# Tuning a nanobody against the helical face of an Hpt domain

The surface this nanobody covers, on an Hpt domain-containing protein from Pedobacter, is almost entirely helical. It has a hydrophobic patch of isoleucine, leucine and phenylalanine, with a tyrosine and acidic residues on one side and a histidine and serines on the other. All structures and outcomes here are computed predictions, and none has been checked by experiment.

Target sequence: MRNTFQFSYINLDYVEEVSNGDLAYEKDIIELFISIIPQNVSSLLKQFELGSYQNVKRILHHMQSSTGIMGLNDKLGKYMDAIVEEDLENKVVKKNMQEISEVCLNAVEEAKNYLHTLE

Starting nanobody: QVQLQESGGGSVQPGGSLTLSCAASGYTFSYYSMGWFRQAPGKENEGVAAIEAVRGRTTYADSVKGRFTISRDNAKDTVYLRMNSLKPEDTAIYYCASWAFLGGFDSEPDYWGQGTQVTVSS

The predicted pose of the binder on its target:
């Protein structure tokens, strides 16, 4: 069933490709995204506050699988790539962290709203 | 801290069987796809088998299809590789690997085990 939901953050093209018409599998992928990303964002922000930039990079690396599959790389790639580069000023890293958090949490809310339209 | 610990490696004759285990700790196991890679002497690391976090879908390298079976037990935080009809070309160090979300042989795993040696010789 084609859905007319208007996405601002997520792009489901890859999810639809890998699910190959299996709507239950598609829903399960989206549900896993909703479960993982808020935990990753919370951990990311905490490690940044602690000054643990190695852990920040580790968490960003882990997020790339799910954010990429959900089509977020166009919005997130520049912020994530900038943080991976060492020597950025703390102000610039903080701004990029805020952008990552905003995009990810809005995408999670969008994913939740999309799933409700399928009920 | 995440740890992946392999066990079950060893030596067998051609045609024999082994089952490898990988116990995971330090994360929510059910959120992660799991897999096995291997590296023979002088060769590049190659994907052997993977099992997704979502619905347990499996993928196998063509060279092991029909002979190897990957499975997972989320209650024990463990992934298994049952290897039957072993051939000398299966000789390698076998590594457990883990990906957040959906994994695949083309994706860099987030975590690696230390490896366990499998030797198939007459």
């Amino acid at each position: 069933m084609r859905n007319t939901f208007q996405f601002s953050y997520i792009n489901l093209d890859y999810v639809e490709e890998v699910s190959n018409g299996d709507l239950a599998y598609e829903k399960d992928i989206i549900e896993l995204f909703i479960s993982i990303i808020p935990q990753n964002v919370s951990s990311l922000l905490k490690q940044f506050e602690l000054g643990s930039y190695q852990n920040v990079k580790r968490i960003l690396h882990h997020m790339q699988s799910s954010t990429g599959i959900m089509g977020l790389n166009d919005k997130l790639g520049k912020y994530m790539d900038a943080i991976v580069e060492e020597d950025l000023e703390n102000k610039v890293v903080k701004k990029n962290m805020q952008e990552i958090s905003e995009v990810c949490l809005n995408a999670v809310e969008e994913a939740k709203n999309y799933l409700h339209t399928l009920e | 801290q995440v740890q992946l610990q392999e066990s079950g490696g060893g030596s067998v004759q051609p045609g024999g069987s082994l089952t490898l285990s990988c116990a995971a700790s330090g994360y929510t196991f059910s959120y992660y796809s799991m897999g096995w890679f291997r590296q023979a002497p002088g060769k590049e690391n190659e994907g052997v088998a993977a099992i997704e976090a979502v619905r347990g879908r499996t993928t196998y390298a063509d060279s092991v299809k029909g002979r190897f079976t990957i499975s997972r037990d989320n209650a024990k935080d463990t992934v298994y590789l049952r290897m039957n009809s072993l051939k000398p070309e299966d000789t390698a160090i076998y590594y457990c690997a883990s990906w957040a979300f959906l994994g695949g042989f083309d994706s860099e795993p987030d975590y690696w085990g230390q490896g366990t040696q499998v030797t198939v010789s007459s």

At the start, binder F101 and L102 in CDR3 lie across the patch, which includes target I29, L32, F33, I36 and I69. CDR1 also reaches target L32 and I36, CDR2 faces target D22, Y25 and D28, and the end of CDR3 rests against target H62. Every mutation is in the binder, and each variant is built on the running best and compared with it.

## G56S/S107R

Neither G56 in CDR2 nor S107 in CDR3 has a persistent contact with the target. The pair of mutations is predicted to improve binding and becomes the running best. S56 still makes no lasting contact, but R107 hydrogen-bonds to target Y14 and lies against target I69. Arginine's reach is the likelier explanation, though elsewhere binder Y31 gains target Q39 and binder A100 loses its backbone hydrogen bond to target S65.

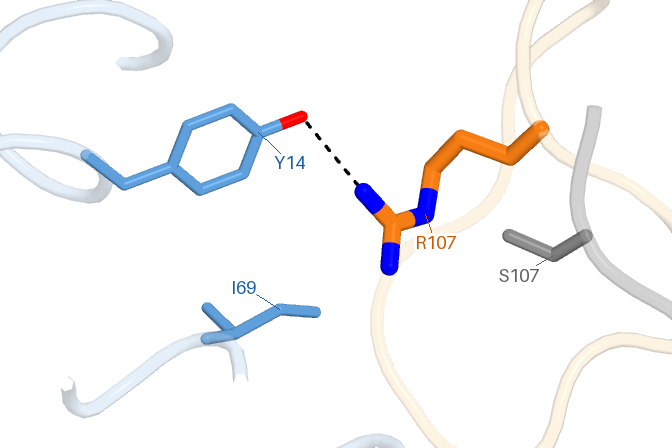
S107R beside target Y14 and I69, with the old side chain gray, the new one orange and target residues blue. These views use one predicted model apiece and draw its polar contacts as dashes; the text follows the consensus of the predictions, so the two can differ.

## E52A/L102I

E52 only grazes target Y25, while L102 sits on target I29 and I69. By the model, this variant is less likely to bind, and it is dropped. A52 loses touch with the target, and I102 keeps leucine's partners and adds target V18. The cost may lie in shortening residue 52 or in fitting a β-branched side chain at 102.

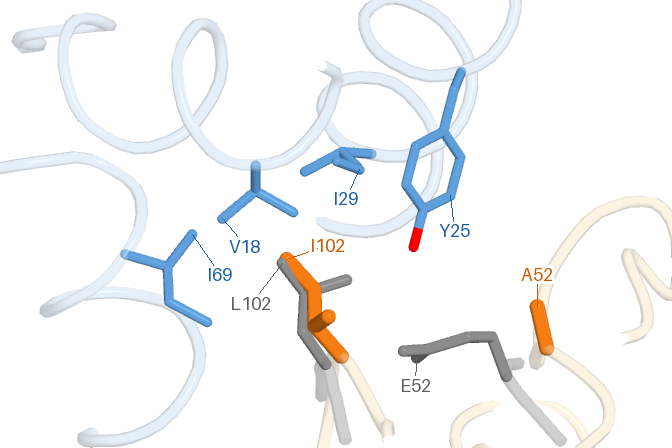
L102I and E52A with target V18, Y25, I29 and I69.

## R55Q/A100L

R55 forms a salt bridge with target D28, and A100 touches target H62. Predicted binding improves greatly, and both mutations are carried forward. Q55 hydrogen-bonds to target D28 and leans on Y25, while L100 reaches target I36. Nearby contacts shift too, with binder D110 meeting target H62 as binder Y32 lets go of it. Leucine plausibly covers more of the hydrophobic patch, but its share cannot be separated from glutamine's.

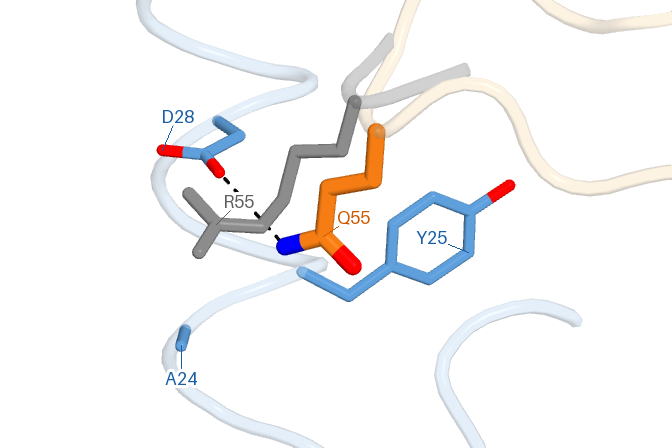
R55Q with target A24, Y25 and D28.

## Y31F/E52Q

Y31 lies along target L32, S35 and I36, and in this background E52 hydrogen-bonds to target Y25. The model finds the variant more likely to bind, making it the running best. F31 adds target Q39 to the ring's contacts, while Q52 only brushes target Y25. Removing a negative charge near the target's acidic edge, without shortening the side chain, may help.

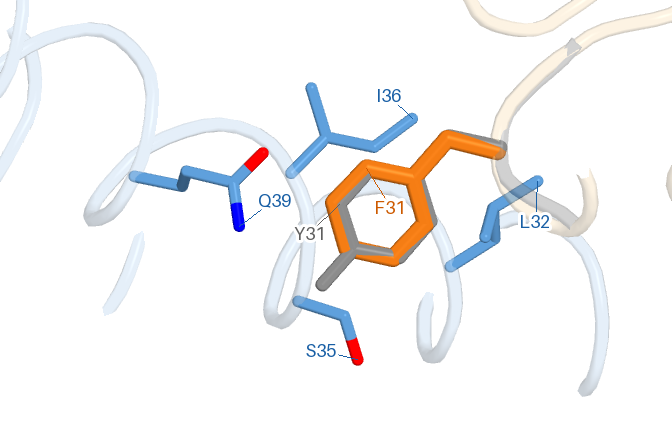
Y31F with target L32, S35, I36 and Q39.

## A53V/Q55W

A53 scarcely reaches target L32, and Q55 engages target Y25 and D28. These mutations are predicted to impair binding severely, so neither is kept. Yet V53 now rests on target L32, and W55 spreads over target D22, A24, Y25 and D28, still hydrogen-bonding to the last. The contacts do not explain the loss, though the added bulk could strain CDR2.

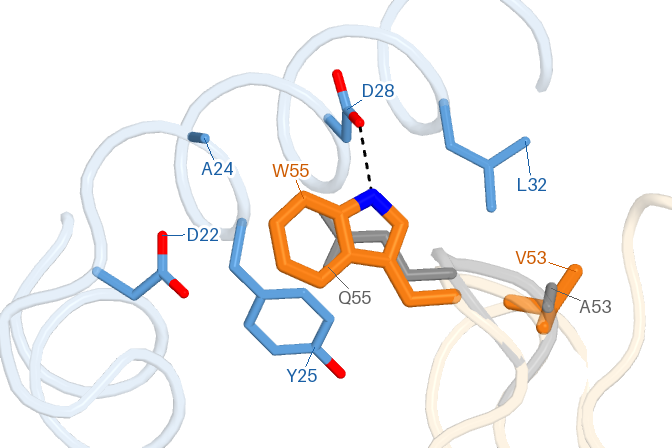
Q55W and A53V with target D22, A24, Y25, D28 and L32.

## S30R/L100V

S30 in CDR1 skims target L32, and L100 covers target I36. The variant is far less likely to bind, by the model, and the running best stands. R30 remains marginal, whereas V100 leaves target I36 for H62, the residue that alanine touched. This suggests that position 100 needs leucine's length to reach the patch, although the new arginine may also cost something.

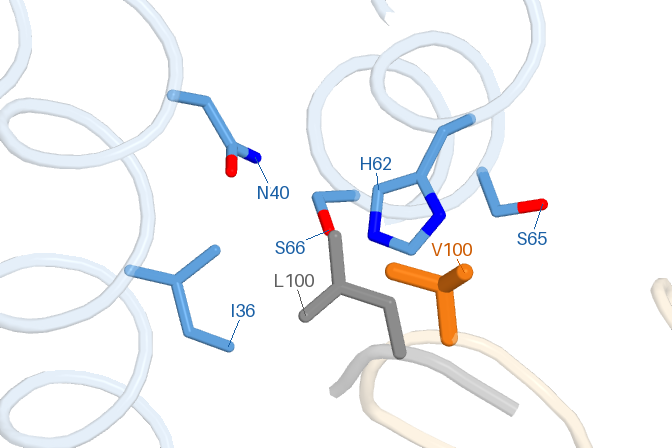
L100V with target I36, N40, H62, S65 and S66.

## V54I/R57W

V54 nestles among target Y25, D28, I29 and L32, while R57 pairs with target D22 and lies against Y25. Predicted binding falls sharply, and the variant is set aside. The model cannot place it reliably, so there are no new contacts to read. Tryptophan cannot replace the salt bridge, and isoleucine may overfill valine's site.

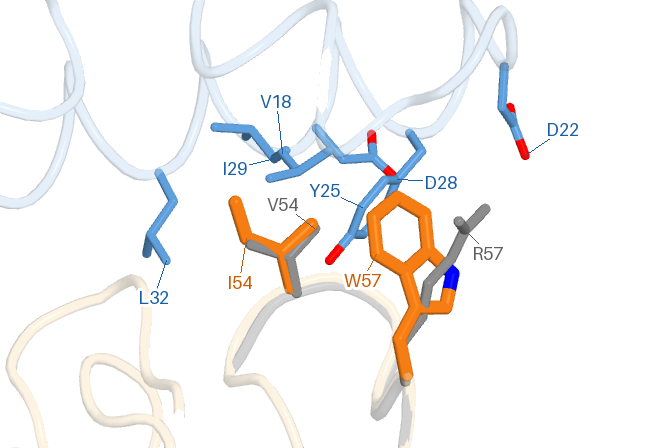
V54I and R57W, laid onto the earlier design's pose, with target V18, D22, Y25, D28, I29 and L32.

## L102G/D110K

L102 spans target I29 and I69, and D110 sits against target H62. The model makes this pair much less likely to bind, and it is discarded. No dependable binding geometry emerges. Glycine removes a hydrophobic side chain and probably loosens CDR3, while lysine reverses the charge beside the histidine, so either could be responsible.

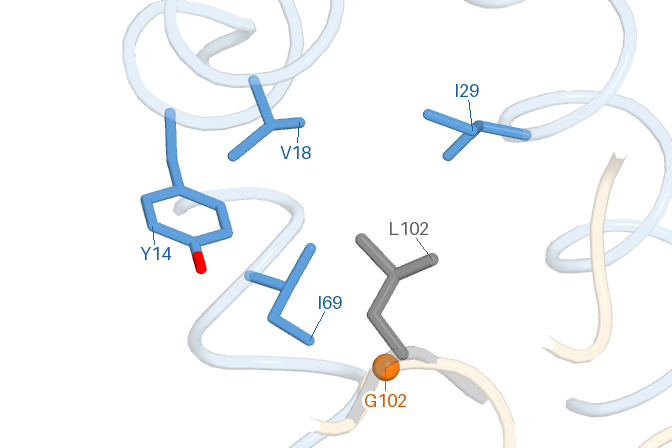
L102G, laid onto the earlier design's pose, with target Y14, V18, I29 and I69.

## F101V/Y111L

F101 is surrounded by target I29, L32, F33, I36, S66, I69 and M70, and Y111 leans on target H62. A large predicted impairment follows, leaving the running best unchanged. V101 retains only target S66 and I69, L111 hardly reaches H62, and binder F31 and R107 also lose contacts. Valine probably leaves the center of the patch unfilled, unsettling the surrounding interface.

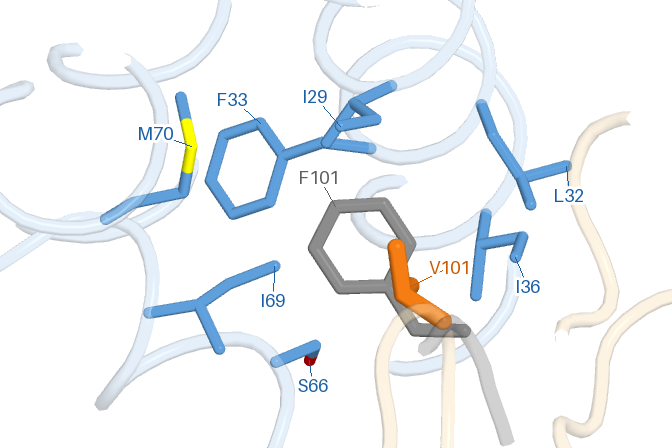
F101V with target I29, L32, F33, I36, S66, I69 and M70.

## A53W/D110Y

A53 has only a glancing contact with target L32, and D110 adjoins target H62. This variant is predicted to bind far less well and is not retained. Its placement on the target is too uncertain to interpret. Together with the A53V variant, it hints that position 53 has little room, although each carries a second mutation.

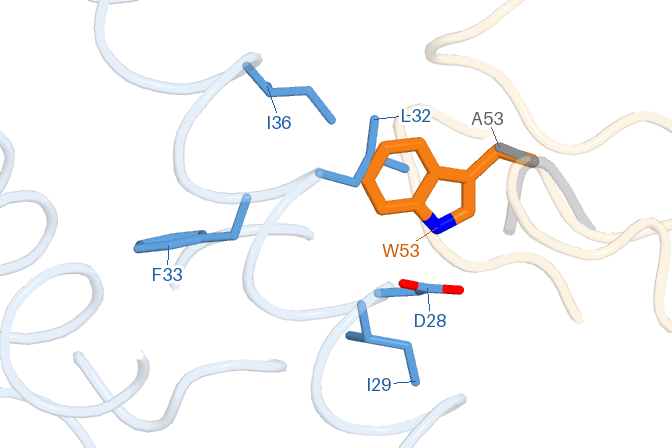
A53W, laid onto the earlier design's pose, with target D28, I29, L32, F33 and I36.

## Q55R/R57G

Q55 hydrogen-bonds to target D28, R57 forms a salt bridge with target D22, and both touch target Y25. Binding becomes much less likely in the model, so the running best stays. R55 recovers its original salt bridge to target D28, but G57 holds nothing. Losing the link to target D22 is a plausible cause, and restoring R55 may also undo part of the earlier gain.

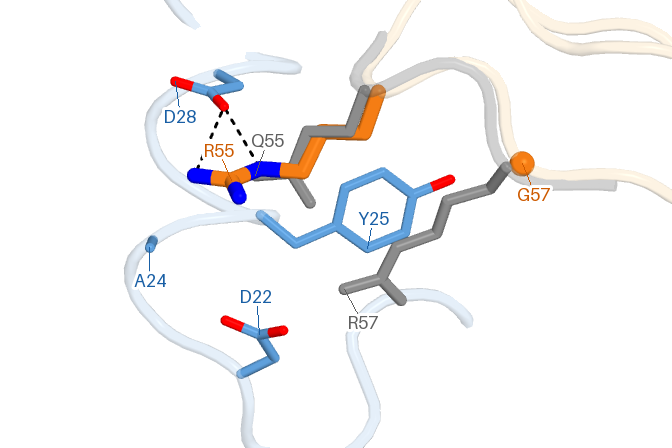
Q55R and R57G with target D22, A24, Y25 and D28.

## F31Y/Y111V

F31 runs along target L32, S35, I36 and Q39, while Y111 contacts target H62. Predicted binding is about the same, and the variant is not adopted. Y31 keeps those partners and adds a hydrogen bond to target Q39, while V111 nearly loses H62. Unless the effects cancel, neither the hydroxyl at 31 nor the ring at 111 seems to matter much, which points to F101V as the main cost in F101V/Y111L.

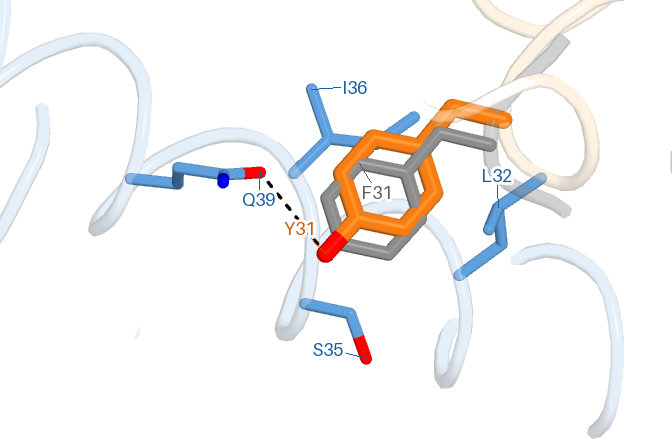
F31Y with target L32, S35, I36 and Q39.

## R107K/Y111W

In the running best, R107 hydrogen-bonds to target S65 and lies on I69, and Y111 meets target H62. The model sees no appreciable change in binding, so neither mutation is taken up. K107 hydrogen-bonds to target Y14 instead, and W111 touches target R58 as well as H62. Either long, basic side chain appears able to find a partner from position 107.

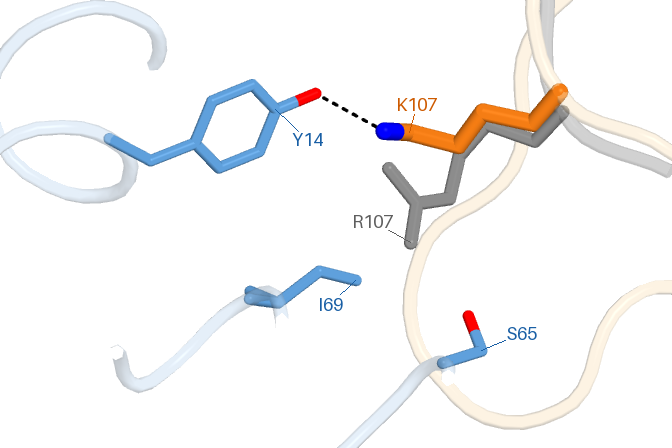
R107K with target Y14, S65 and I69.

## T28N/F31Y

T28 in CDR1 just brushes target Q39, which F31 contacts along with target L32, S35 and I36. The variant is about as likely to bind, by the model, and the running best is kept. N28 has no lasting contact, and Y31 again hydrogen-bonds to target Q39. The two rings look interchangeable here, which suggests, without isolating it, that E52Q contributes to the gain from Y31F/E52Q.

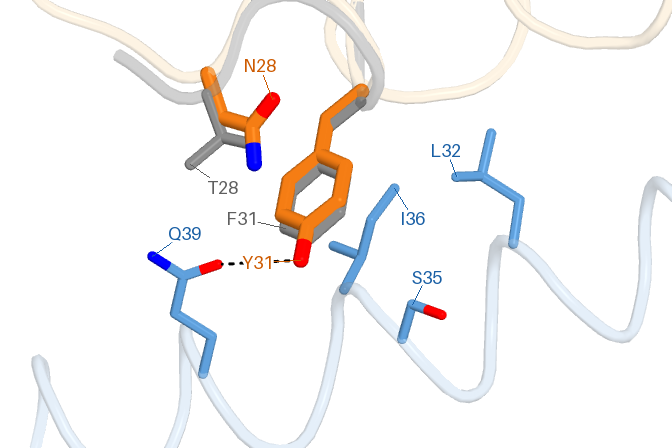
F31Y and T28N with target L32, S35, I36 and Q39.

## Q52L/Q55K

Q52 lightly touches target Y25, while Q55 rests on that ring and hydrogen-bonds to target D28. The mutations are predicted to impair binding greatly and are rejected. L52 stays peripheral, and K55 touches target D28 without a hydrogen bond or salt bridge, losing Y25 as well. A positive charge near the aspartate seems insufficient in itself, though leucine at this polar edge may share the blame.

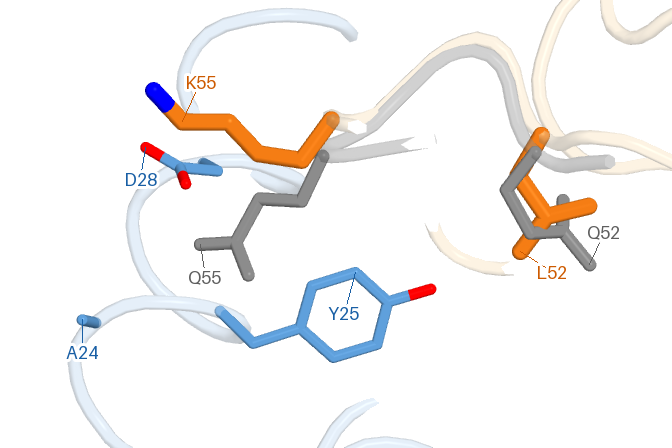
Q55K and Q52L with target A24, Y25 and D28.

## The final design and what the target favors

The overall best is Y31F/E52Q/R55Q/G56S/A100L/S107R. By the model it is far more likely to bind than the starting nanobody, and its interface is predicted with confidence.

Final nanobody: QVQLQESGGGSVQPGGSLTLSCAASGYTFSFYSMGWFRQAPGKENEGVAAIQAVQSRTTYADSVKGRFTISRDNAKDTVYLRMNSLKPEDTAIYYCASWLFLGGFDREPDYWGQGTQVTVSS

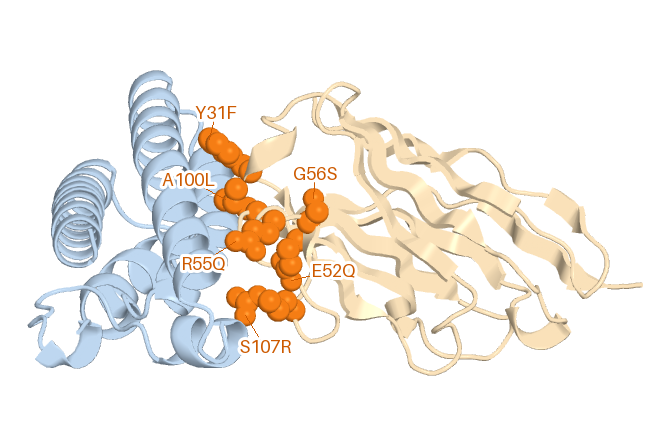
The final complex, with the target pale blue, the binder pale orange and side chains that differ from the start as orange spheres.

Because the mutations come in pairs, preferences at single positions remain inferences. The predictions favor a binder that fills the hydrophobic patch with an aromatic F101, flanked by L100 reaching target I36 and L102 spanning target I29 and I69. Either phenylalanine or tyrosine serves at binder position 31, and arginine or lysine at 107, while 111 tolerates quite different sizes.

At the acidic edge, they favor a compact binder V54, a neutral Q55 hydrogen-bonding to target D28, and a basic R57 paired with target D22, with polar Q52 alongside. They disfavor variants that shrink binder residues 100 to 102, add bulk at 53 to 55, or replace R57 or D110. Extra contacts alone do not earn a better prediction, so the priority is to keep the hydrophobic center filled and its polar border matched without crowding.